# Mutations at a nanobody interface with a Cuscuta ubiquitin-like domain

The target was a ubiquitin-like domain-containing protein from Cuscuta sect. Cleistogrammica, possibly a single domain of a longer chain. The site comprised a face of its β-sheet and the adjoining loops, combining hydrophobic side chains, acidic residues and exposed backbone.

Target sequence: MMMMMMMVAVEILTGRWFNVLLGDGATVLDLKKEICVQDKQLPRDRLVLVMDGGGEEQCLMSDDGALLADYGVGDGSHVYLFFTLPPSATSHC

Starting binder, a 123-residue nanobody (VHH): QVQLVESGGGLVQAGGSLRLSCAASGSISRKSIAGWYRQAPGKERELVAAILTPSLTEYADSVKGRFTISRDNAKNTVYLQMNSLKPEDTAVYYCNFKELRRTAYEPDDGDYWGKGTPVTVSS

Predicted starting complex, target first:
């Protein structure tokens, strides 16, 4: 069975961005894990993913278990990466 | 068309404070990242601070605890409060508004830059 794939662009505020390749059934958590594969130095427990949801406000992708498709993320989608304040330095990617 | 007007730069003694302002003329989406970058002579431009919402901000390590970014969406204005200034903060400071994109296939026509405002911190 051929898995359908999608390419998601992830942009960090320093102007750096990269593409992440995922299955079309991927979750928010799957995206965060792939971001950490791309950059091991990122604070995995502090990643905040934000997108333009098409409404008046940006959309925070706060449910790690949700499908990316449920947020409207598909092939060619553009997502922005922020970081929460550090409650503690417990883990890194 | 969007034009960015920066103000608040100048000459200040080390340990002093400055407040930069950047007002956007025209319509900028509330779904935009506002930021300040700086470039010292002979160096690459670097991020100083960026803000999407009051709870989603980023700072360069070198300015954390000394600089505070804020924005007023009603005035389409972003501010940078710079405290405890050091000679190393000397640079031209540029404001930036970047409207969020839904896809990489869209034209990238929502990225706006100011002309820059010089800041000199004397020892």
């Amino acid at each position: 069975m051929m898995m359908m794939m999608m390419m998601v662009a992830v942009e960090i505020l320093t102007g750096r961005w990269f593409n992440v390749l995922l299955g079309d059934g991927a979750t928010v958590l799957d995206l965060k894990k792939e971001i950490c594969v791309q950059d091991k130095q990122l604070p995995r427990d502090r990643l905040v993913l934000v997108m333009d949801g098409g409404g008046e406000e940006q959309c925070l992708m706060s449910d790690d278990g949700a499908l990316l498709a449920d947020y409207g993320v598909g092939d060619g989608s553009h997502v922005y990466l922020f970081f929460t304040l550090p409650p503690s330095a417990t883990s890194h990617c | 068309q969007v034009q960015l007007v920066e103000s608040g730069g100048g000459l200040v003694q080390a340990g002093g404070s400055l407040r930069l302002s950047c007002a956007a003329s025209g319509s900028i989406s509330r779904k935009s990242i506002a930021g300040w970058y700086r470039q010292a002579p002979g160096k690459e431009r670097e991020l100083v601070a960026a803000i999407l919402t009051p709870s989603l901000t980023e700072y360069a390590d070198s300015v954390k605890g000394r600089f505070t970014i804020s924005r007023d969406n009603a005035k389409n204005t972003v501010y940078l409060q710079m405290n405890s200034l050091k000679p190393e903060d000397t640079a031209v400071y540029y404001c930036n508004f970047k409207e969020l994109r839904r896809t990489a296939y869209e034209p990238d026509d929502g990225d706006y830059w100011g002309k820059g405002t010089p800041v000199t911190v004397s020892s």

All structures and outcomes were computational, with each verdict set by a predicted interface score rather than an assay. Numbering ran sequentially along each chain, not by an antibody scheme. Each candidate was made from, and compared with, the incumbent, meaning the best design up to that point. Mutations always refer to the binder, and target residues are marked as such.

## Framework-proximal CDR2 and the neighbouring loops

The first candidate combined p.Glu58Lys in CDR2 with p.Tyr105Ile in CDR3. Glu58 had packed on target Leu13 and Phe83 and hydrogen-bonded to the Phe83 backbone, while Tyr105 had bonded to target Asp75 and rested on Gly76. Predicted binding was weaker. Lys58 bonded to the target Ile12 backbone instead, Ile105 made no steady contact, and the salt bridge from binder Lys98 to target Glu11 disappeared. Either mutation could have been responsible.

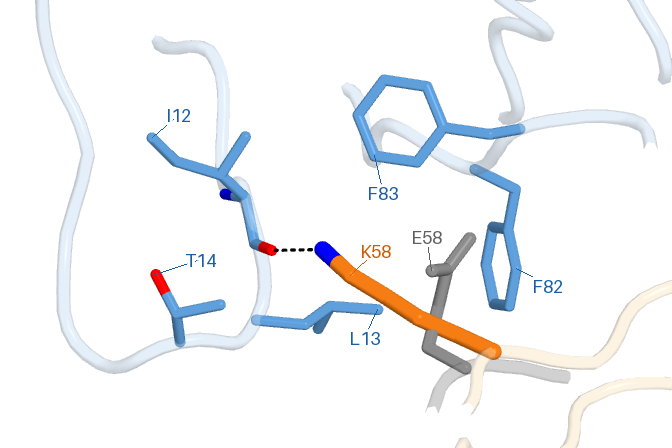
The p.Glu58Lys site with target Ile12, Leu13, Thr14, Phe82 and Phe83; close-ups show old side chains in gray, new ones in orange and target residues in blue. In every panel, a dashed line is a polar contact in that particular model; the text goes by what most predictions agree on, which may be fewer bonds.

Next came p.Lys31Tyr, p.Arg102Thr and p.Ala104Tyr. Lys31, in CDR1, had formed a salt bridge with target Asp52, bonded to the Gly55 backbone and lain along Glu56, Glu57 and Gln58. In CDR3, Arg102 had touched target Asp52, and Arg102 and Ala104 had paired backbones with target His78 and Gly76, respectively. Predicted affinity decreased sharply. The complex could not be modelled reliably, although removing two positive charges beside an acidic loop was a plausible cause.

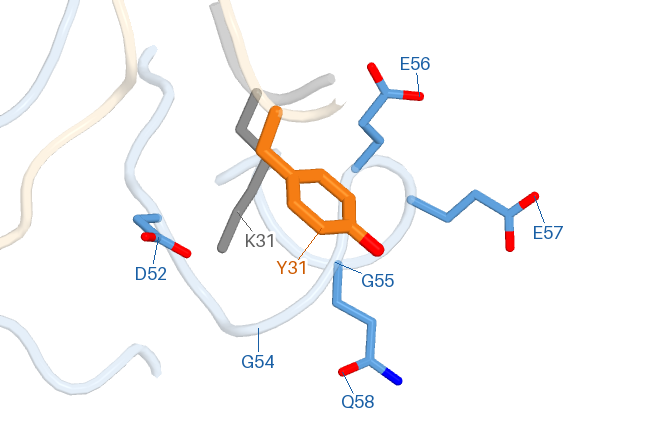
The p.Lys31Tyr site beside target Asp52 and Gly54 through Gln58.

A further pair, p.Glu58Met and p.Leu100Val, replaced the glutamate bonded to target Phe83 and a CDR3 leucine lying on target Tyr80. This candidate was inferior by the score. Met58 packed on target Leu13, Phe82 and Phe83, and Val100 on Asp52 and Tyr80. The added packing may not have repaid the lost hydrogen bonds to target Phe83 and Asp75.

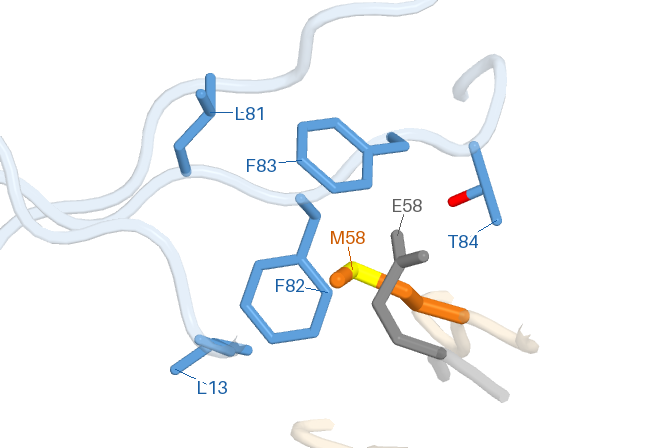
The p.Glu58Met site with target Leu13 and Leu81 through Thr84.

The mutations p.Ile33Met and p.Arg102Pro altered a CDR1 residue seated on target Leu13, Tyr80 and Phe82 and the arginine paired with the target His78 backbone. Together they were predicted to be harmful. No trustworthy pose emerged. Proline lacks an amide hydrogen and might have disturbed backbone pairing, but its effect was not isolated.

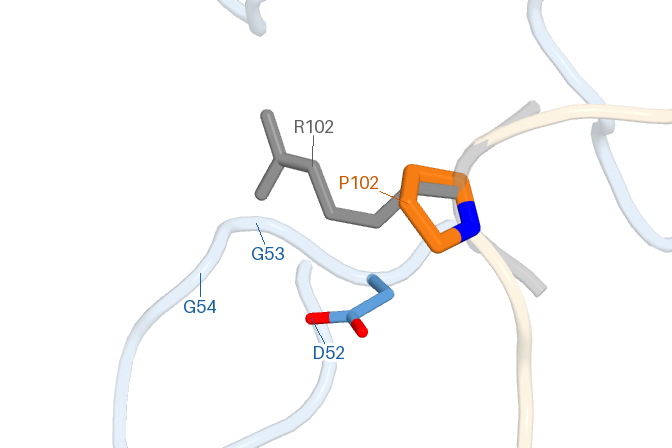
The p.Arg102Pro site near target Asp52, Gly53 and Gly54.

A single mutation, p.Glu58Val, replaced the carboxylate that reached the target Phe83 backbone. Predicted affinity decreased. Val58 packed on target Phe82 and Phe83, but its side chain could not hydrogen-bond, suggesting that the glutamate's polar contact mattered even in these hydrophobic surroundings.

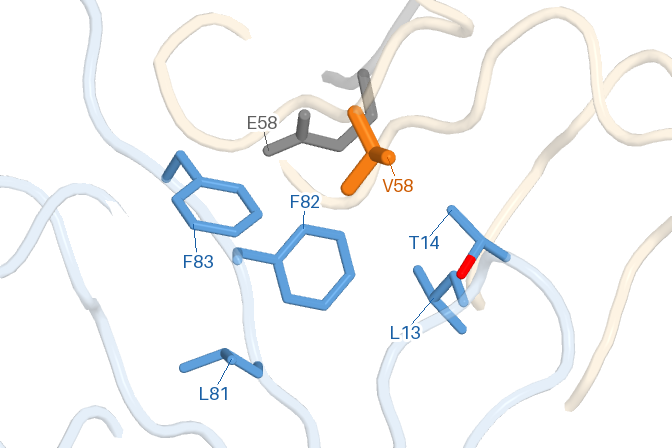
The p.Glu58Val site with target Leu13, Thr14, Leu81, Phe82 and Phe83.

## The hydrophobic patch and its acidic neighbours

Tested alone, p.Ile33Met changed the side chain resting on target Leu13, Tyr80 and Phe82. By the score, it was inferior. Methionine touched the same residues, but binder Leu47 left target Leu13, and the hydrogen bonds to target Phe83 and Asp75 were lost. Compact, branched isoleucine may have seated the binder better.

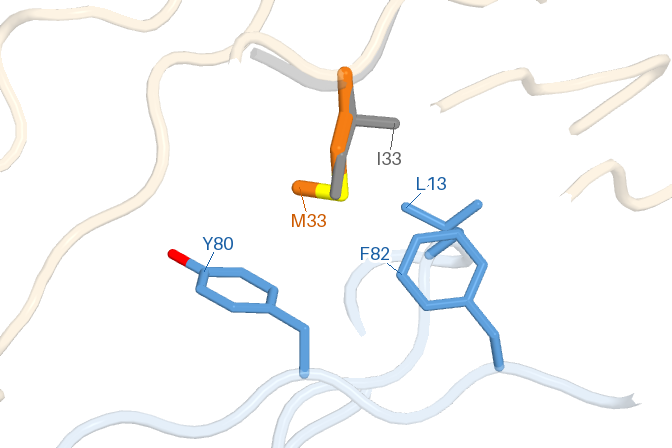
The p.Ile33Met site against target Leu13, Tyr80 and Phe82.

In CDR3, p.Lys98Ile removed the lysine that formed a salt bridge with target Glu11. Predicted binding was much weaker, and the binder's placement became uncertain. Isoleucine could not complement the acid, so the charge pair had probably helped anchor the complex.

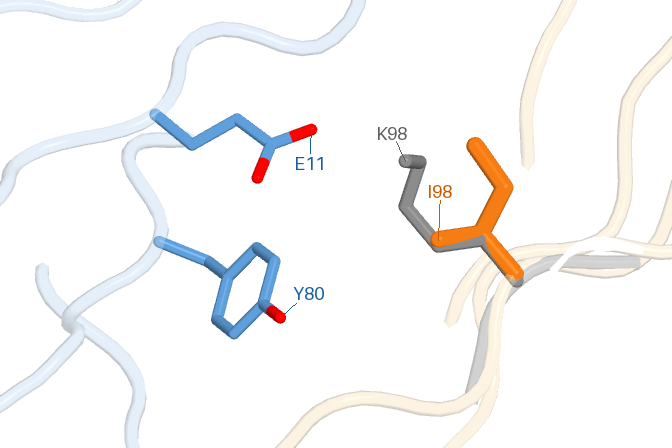
The p.Lys98Ile variant laid onto the incumbent's pose, with target Glu11 and Tyr80.

Another candidate carried p.Lys31Arg, p.Ile33Phe and p.Leu56Pro. Lys31 had engaged target Asp52, Ile33 had occupied the hydrophobic patch, and CDR2 Leu56 had packed on target Val48 and Phe82. The combination was predicted to be harmful. Arg31 bonded to the target Gly55 and Glu56 backbones but lacked the salt bridge. Phe33 kept its predecessor's partners and Pro56 added target Val50 and Leu60, yet binder Glu58 lost its backbone bond. The missing polar contacts may have outweighed the extra packing.

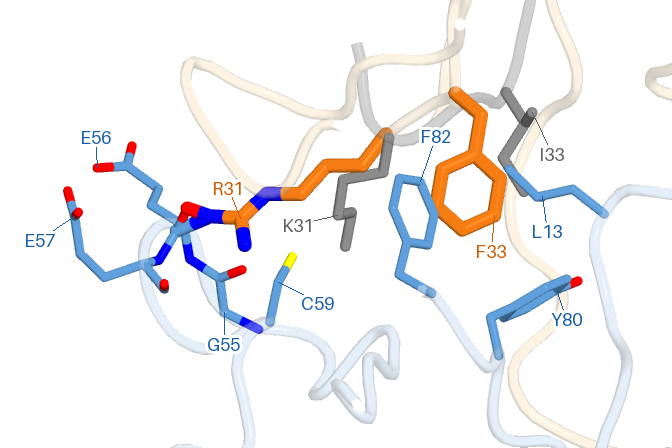
The p.Lys31Arg and p.Ile33Phe sites with target Leu13, Gly55, Glu56, Glu57, Tyr80 and Phe82.

## CDR3 and the target's N-terminal strand

The pair p.Arg30Ser and p.Ala104Tyr changed a CDR1 arginine salt-bridged to target Glu57 and the alanine whose backbone paired with target Gly76. This candidate was superior by the score and became the incumbent. Ser30 only grazed target Glu56. Tyr104 preserved the backbone pairing, covered target Met7, Val8 and Ala9, and bonded to the Met7 backbone. This added surface was the likelier explanation, though the two mutations were not separated.

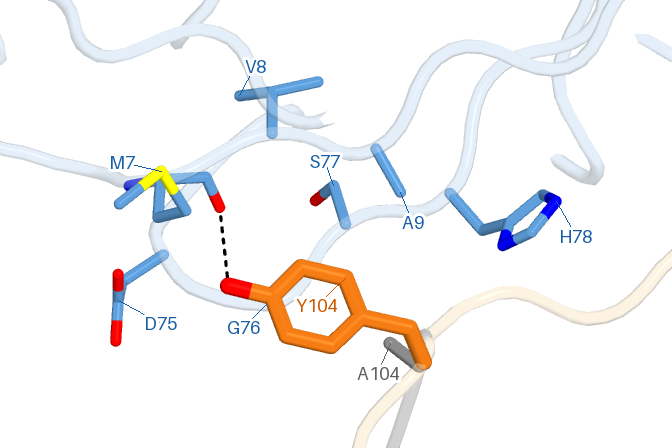
The p.Ala104Tyr site with target Met7 through Ala9 and Asp75 through His78.

From that design, p.Leu56Tyr and p.Tyr104Thr replaced the leucine on target Val48 and Phe82 and the tyrosine on the N-terminal strand. Predicted affinity decreased greatly. Tyr56 kept its partners and added target Leu60, whereas Thr104 retained only the Gly76 backbone bond. The result was consistent with a useful ring at 104, although crowding at 56 could also have contributed.

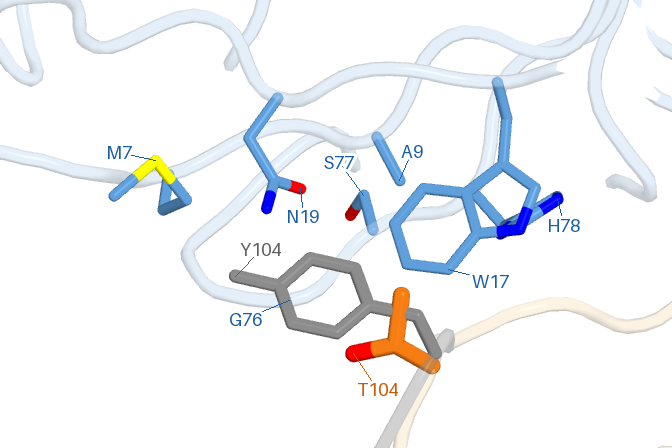
The p.Tyr104Thr site with target Met7, Ala9, Trp17, Gly76 and His78.

## CDR2, CDR3 and the sheet face

The mutations p.Leu52Gln and p.Arg101Met were made together. Leu52, in CDR2, had packed on target Val50, Gln58 and Phe82, while Arg101 had hydrogen-bonded to target His78 and, through its backbone, to Tyr80. The candidate was far inferior by the score and yielded no dependable structure. A polar group against hydrophobic residues, or loss of the arginine's side-chain bond, might have explained this.

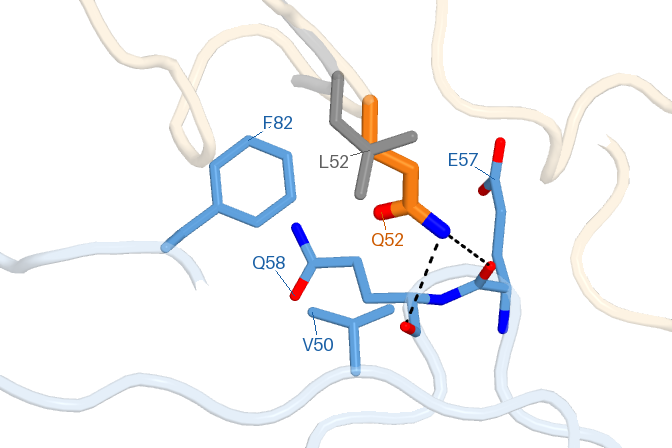
The p.Leu52Gln site with target Val50, Glu57, Gln58 and Phe82.

With p.Glu58Gln and p.Tyr105Gly, the changes fell on the glutamate contacting target Leu13, Phe82 and Phe83 and the tyrosine contacting target Asp75 and Gly76. Predicted binding was weaker. Gln58 bonded to the target Leu13 and Leu81 backbones in place of Phe83, and Gly105 had no lasting contact. Binder Tyr104 also lost its bond to target Met7, so a loosened CDR3 may have shared responsibility.

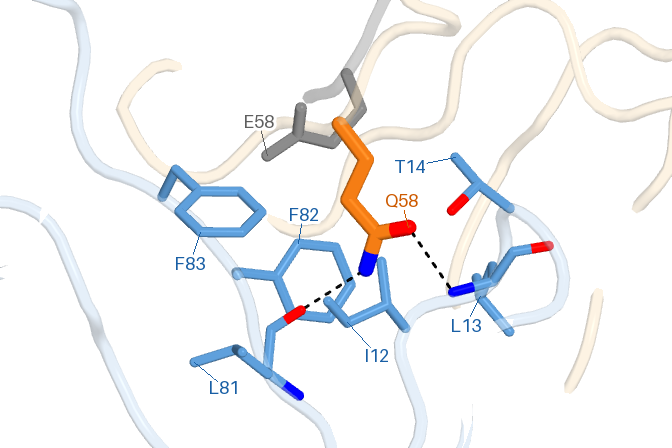
The p.Glu58Gln site with target Ile12 through Thr14 and Leu81 through Phe83.

The mutation p.Leu52Ala shortened the side chain lying on target Val50, Gln58 and Phe82. Predicted affinity increased, and this candidate became the incumbent. Ala52 still touched target Phe82, and its backbone now bonded to target Gln58. Binder Leu56 reached target Leu60, and the backbone of binder Thr57 bonded to target Thr84. The smaller residue apparently let CDR2 settle closer, despite binder Lys64 approaching the like-charged target Arg46.

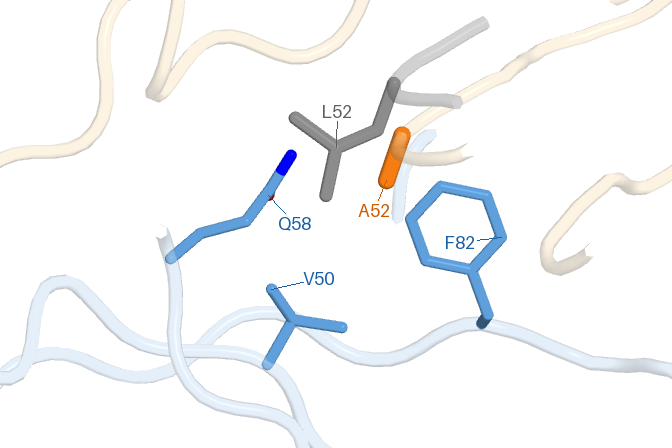
The p.Leu52Ala site with target Val50, Gln58 and Phe82.

On this background, p.Glu58Val replaced a glutamate packed on target Phe82 and Phe83 and bonded to the latter's backbone. It was predicted to be very harmful. Valine kept the packing, but both that bond and the neighbouring one to target Thr84 vanished, suggesting that they supported each other.

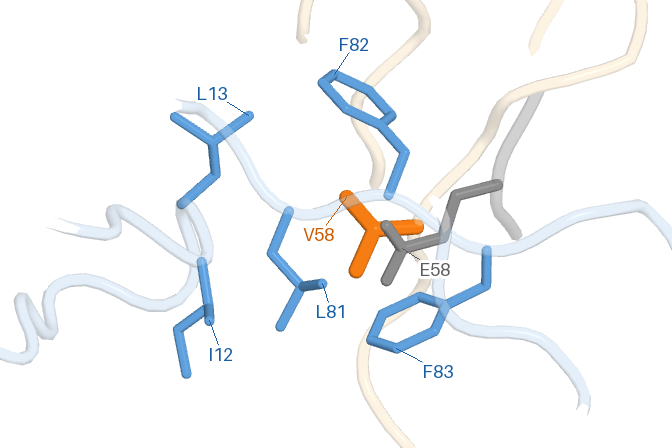
The p.Glu58Val site with target Ile12, Leu13, Leu81, Phe82 and Phe83.

Leu100, by then touching target Met51, Asp52, Gln58 and Tyr80, was changed by p.Leu100Met. Predicted binding was far weaker. Methionine kept those partners and added target Val50, but CDR2 lost contacts with target Leu60, Phe82 and Thr84. The longer side chain may have shifted the binder away from that edge.

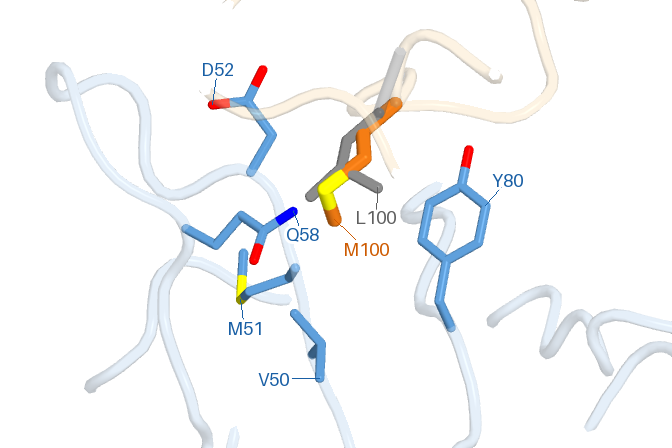
The p.Leu100Met site with target Val50, Met51, Asp52, Gln58 and Tyr80.

## The two flanks of the interface

One candidate joined p.Ser55Asp, p.Thr57Ala and p.Thr103Tyr. In CDR2, Ser55 had lacked a stable contact and Thr57 had bonded through its backbone to target Thr84; in CDR3, Thr103 had rested on target Gly76. The set was predicted to be helpful and was carried forward. Asp55 brushed target Pro87, Ala57 and Tyr103 kept the earlier contacts, and binder Tyr104 exchanged target Val8 for His78. These small shifts did not clearly explain the gain.

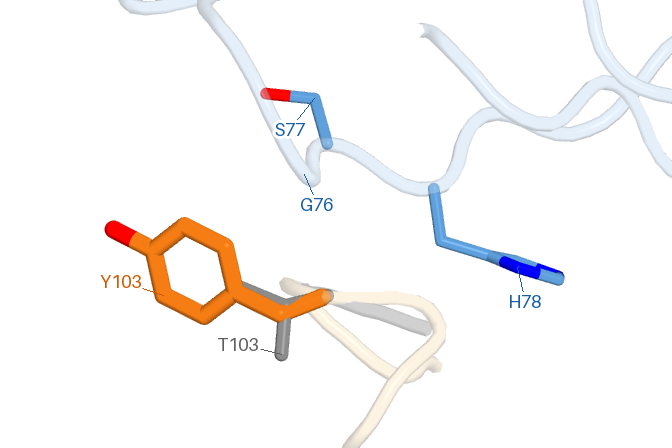
The p.Thr103Tyr site with target Gly76, Ser77 and His78.

The combination p.Glu58Val, p.Leu100Met and p.Asp111Asn altered the glutamate bonded to target Phe83, the leucine on target Asp52, Gln58 and Tyr80, and a CDR3 aspartate without steady contacts. Predicted affinity decreased markedly. Val58 only packed, Met100 added target Met51, Asn111 stayed unengaged, and the bond to target Thr84 was lost. The first two mutations had each been unfavourable alone and probably accounted for the result.

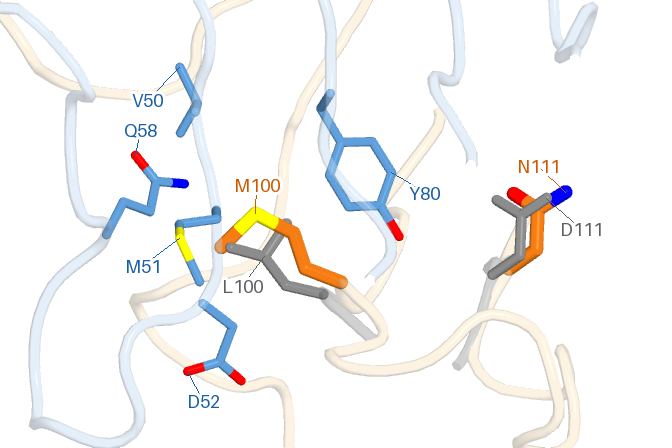
The p.Leu100Met and p.Asp111Asn candidate, with target Val50, Met51, Asp52, Gln58 and Tyr80.

The same incumbent then received p.Glu58Val alone, at the residue contacting target Phe82 and Phe83. The score placed it as greatly inferior. Valine additionally touched target Ile12 and Thr14, but the bonds to target Phe83 and Thr84 were again absent. Broader packing did not appear to substitute for them.

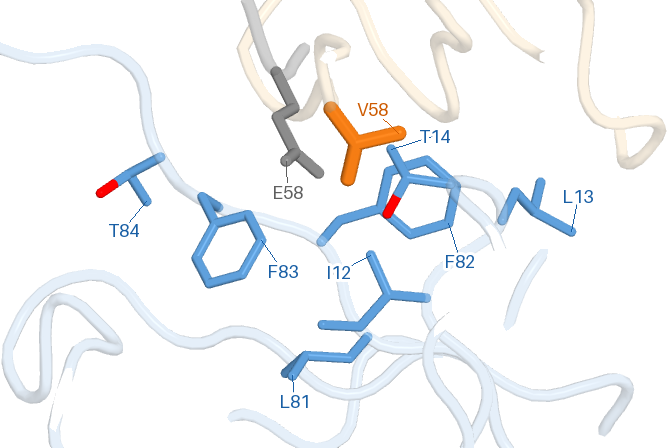
The p.Glu58Val site with target Ile12 through Thr14 and Leu81 through Thr84.

## The complete interface

The best design carried p.Arg30Ser, p.Leu52Ala, p.Ser55Asp, p.Thr57Ala, p.Thr103Tyr and p.Ala104Tyr. Its interface was modelled with confidence, and its predicted binding was much stronger than that of the starting nanobody.

Final sequence: QVQLVESGGGLVQAGGSLRLSCAASGSISSKSIAGWYRQAPGKERELVAAIATPDLAEYADSVKGRFTISRDNAKNTVYLQMNSLKPEDTAVYYCNFKELRRYYYEPDDGDYWGKGTPVTVSS

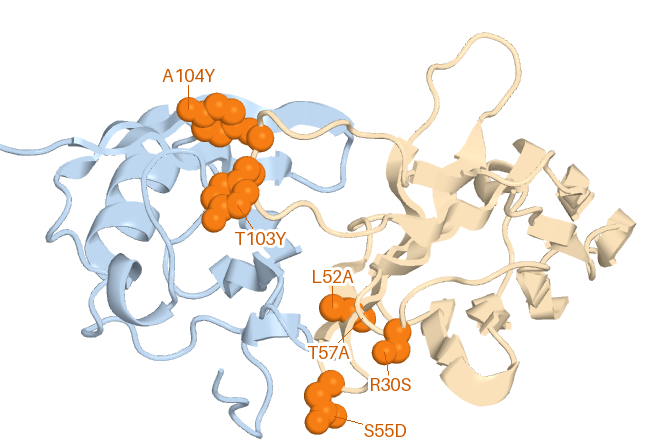
The whole final complex, with the target in pale blue, the binder in pale orange and side chains differing from the start as orange spheres.

The predictions favoured a hydrophobic centre bordered by specific polar contacts. Binder Ile33, Leu56 and Leu100 covered target Leu13, Val48, Tyr80 and Phe82, and a small alanine at 52 suited the close approach of CDR2. Around them, Lys98 paired with target Glu11, Lys31 with target Asp52, and Glu58 with the target Phe83 backbone. The CDR3 backbone bonded to target Gly76, His78 and Tyr80, while Tyr104 spread over target Met7, Ala9 and Trp17. Support for Lys31 and the particular residues at 56 and 104 came only from combined mutations.

The predictions argued against replacing Glu58, removing the charge at 98, or putting methionine at 33 or 100. Extra packing was repeatedly unfavourable when it came with the loss of hydrogen bonds to target Phe83 or Thr84.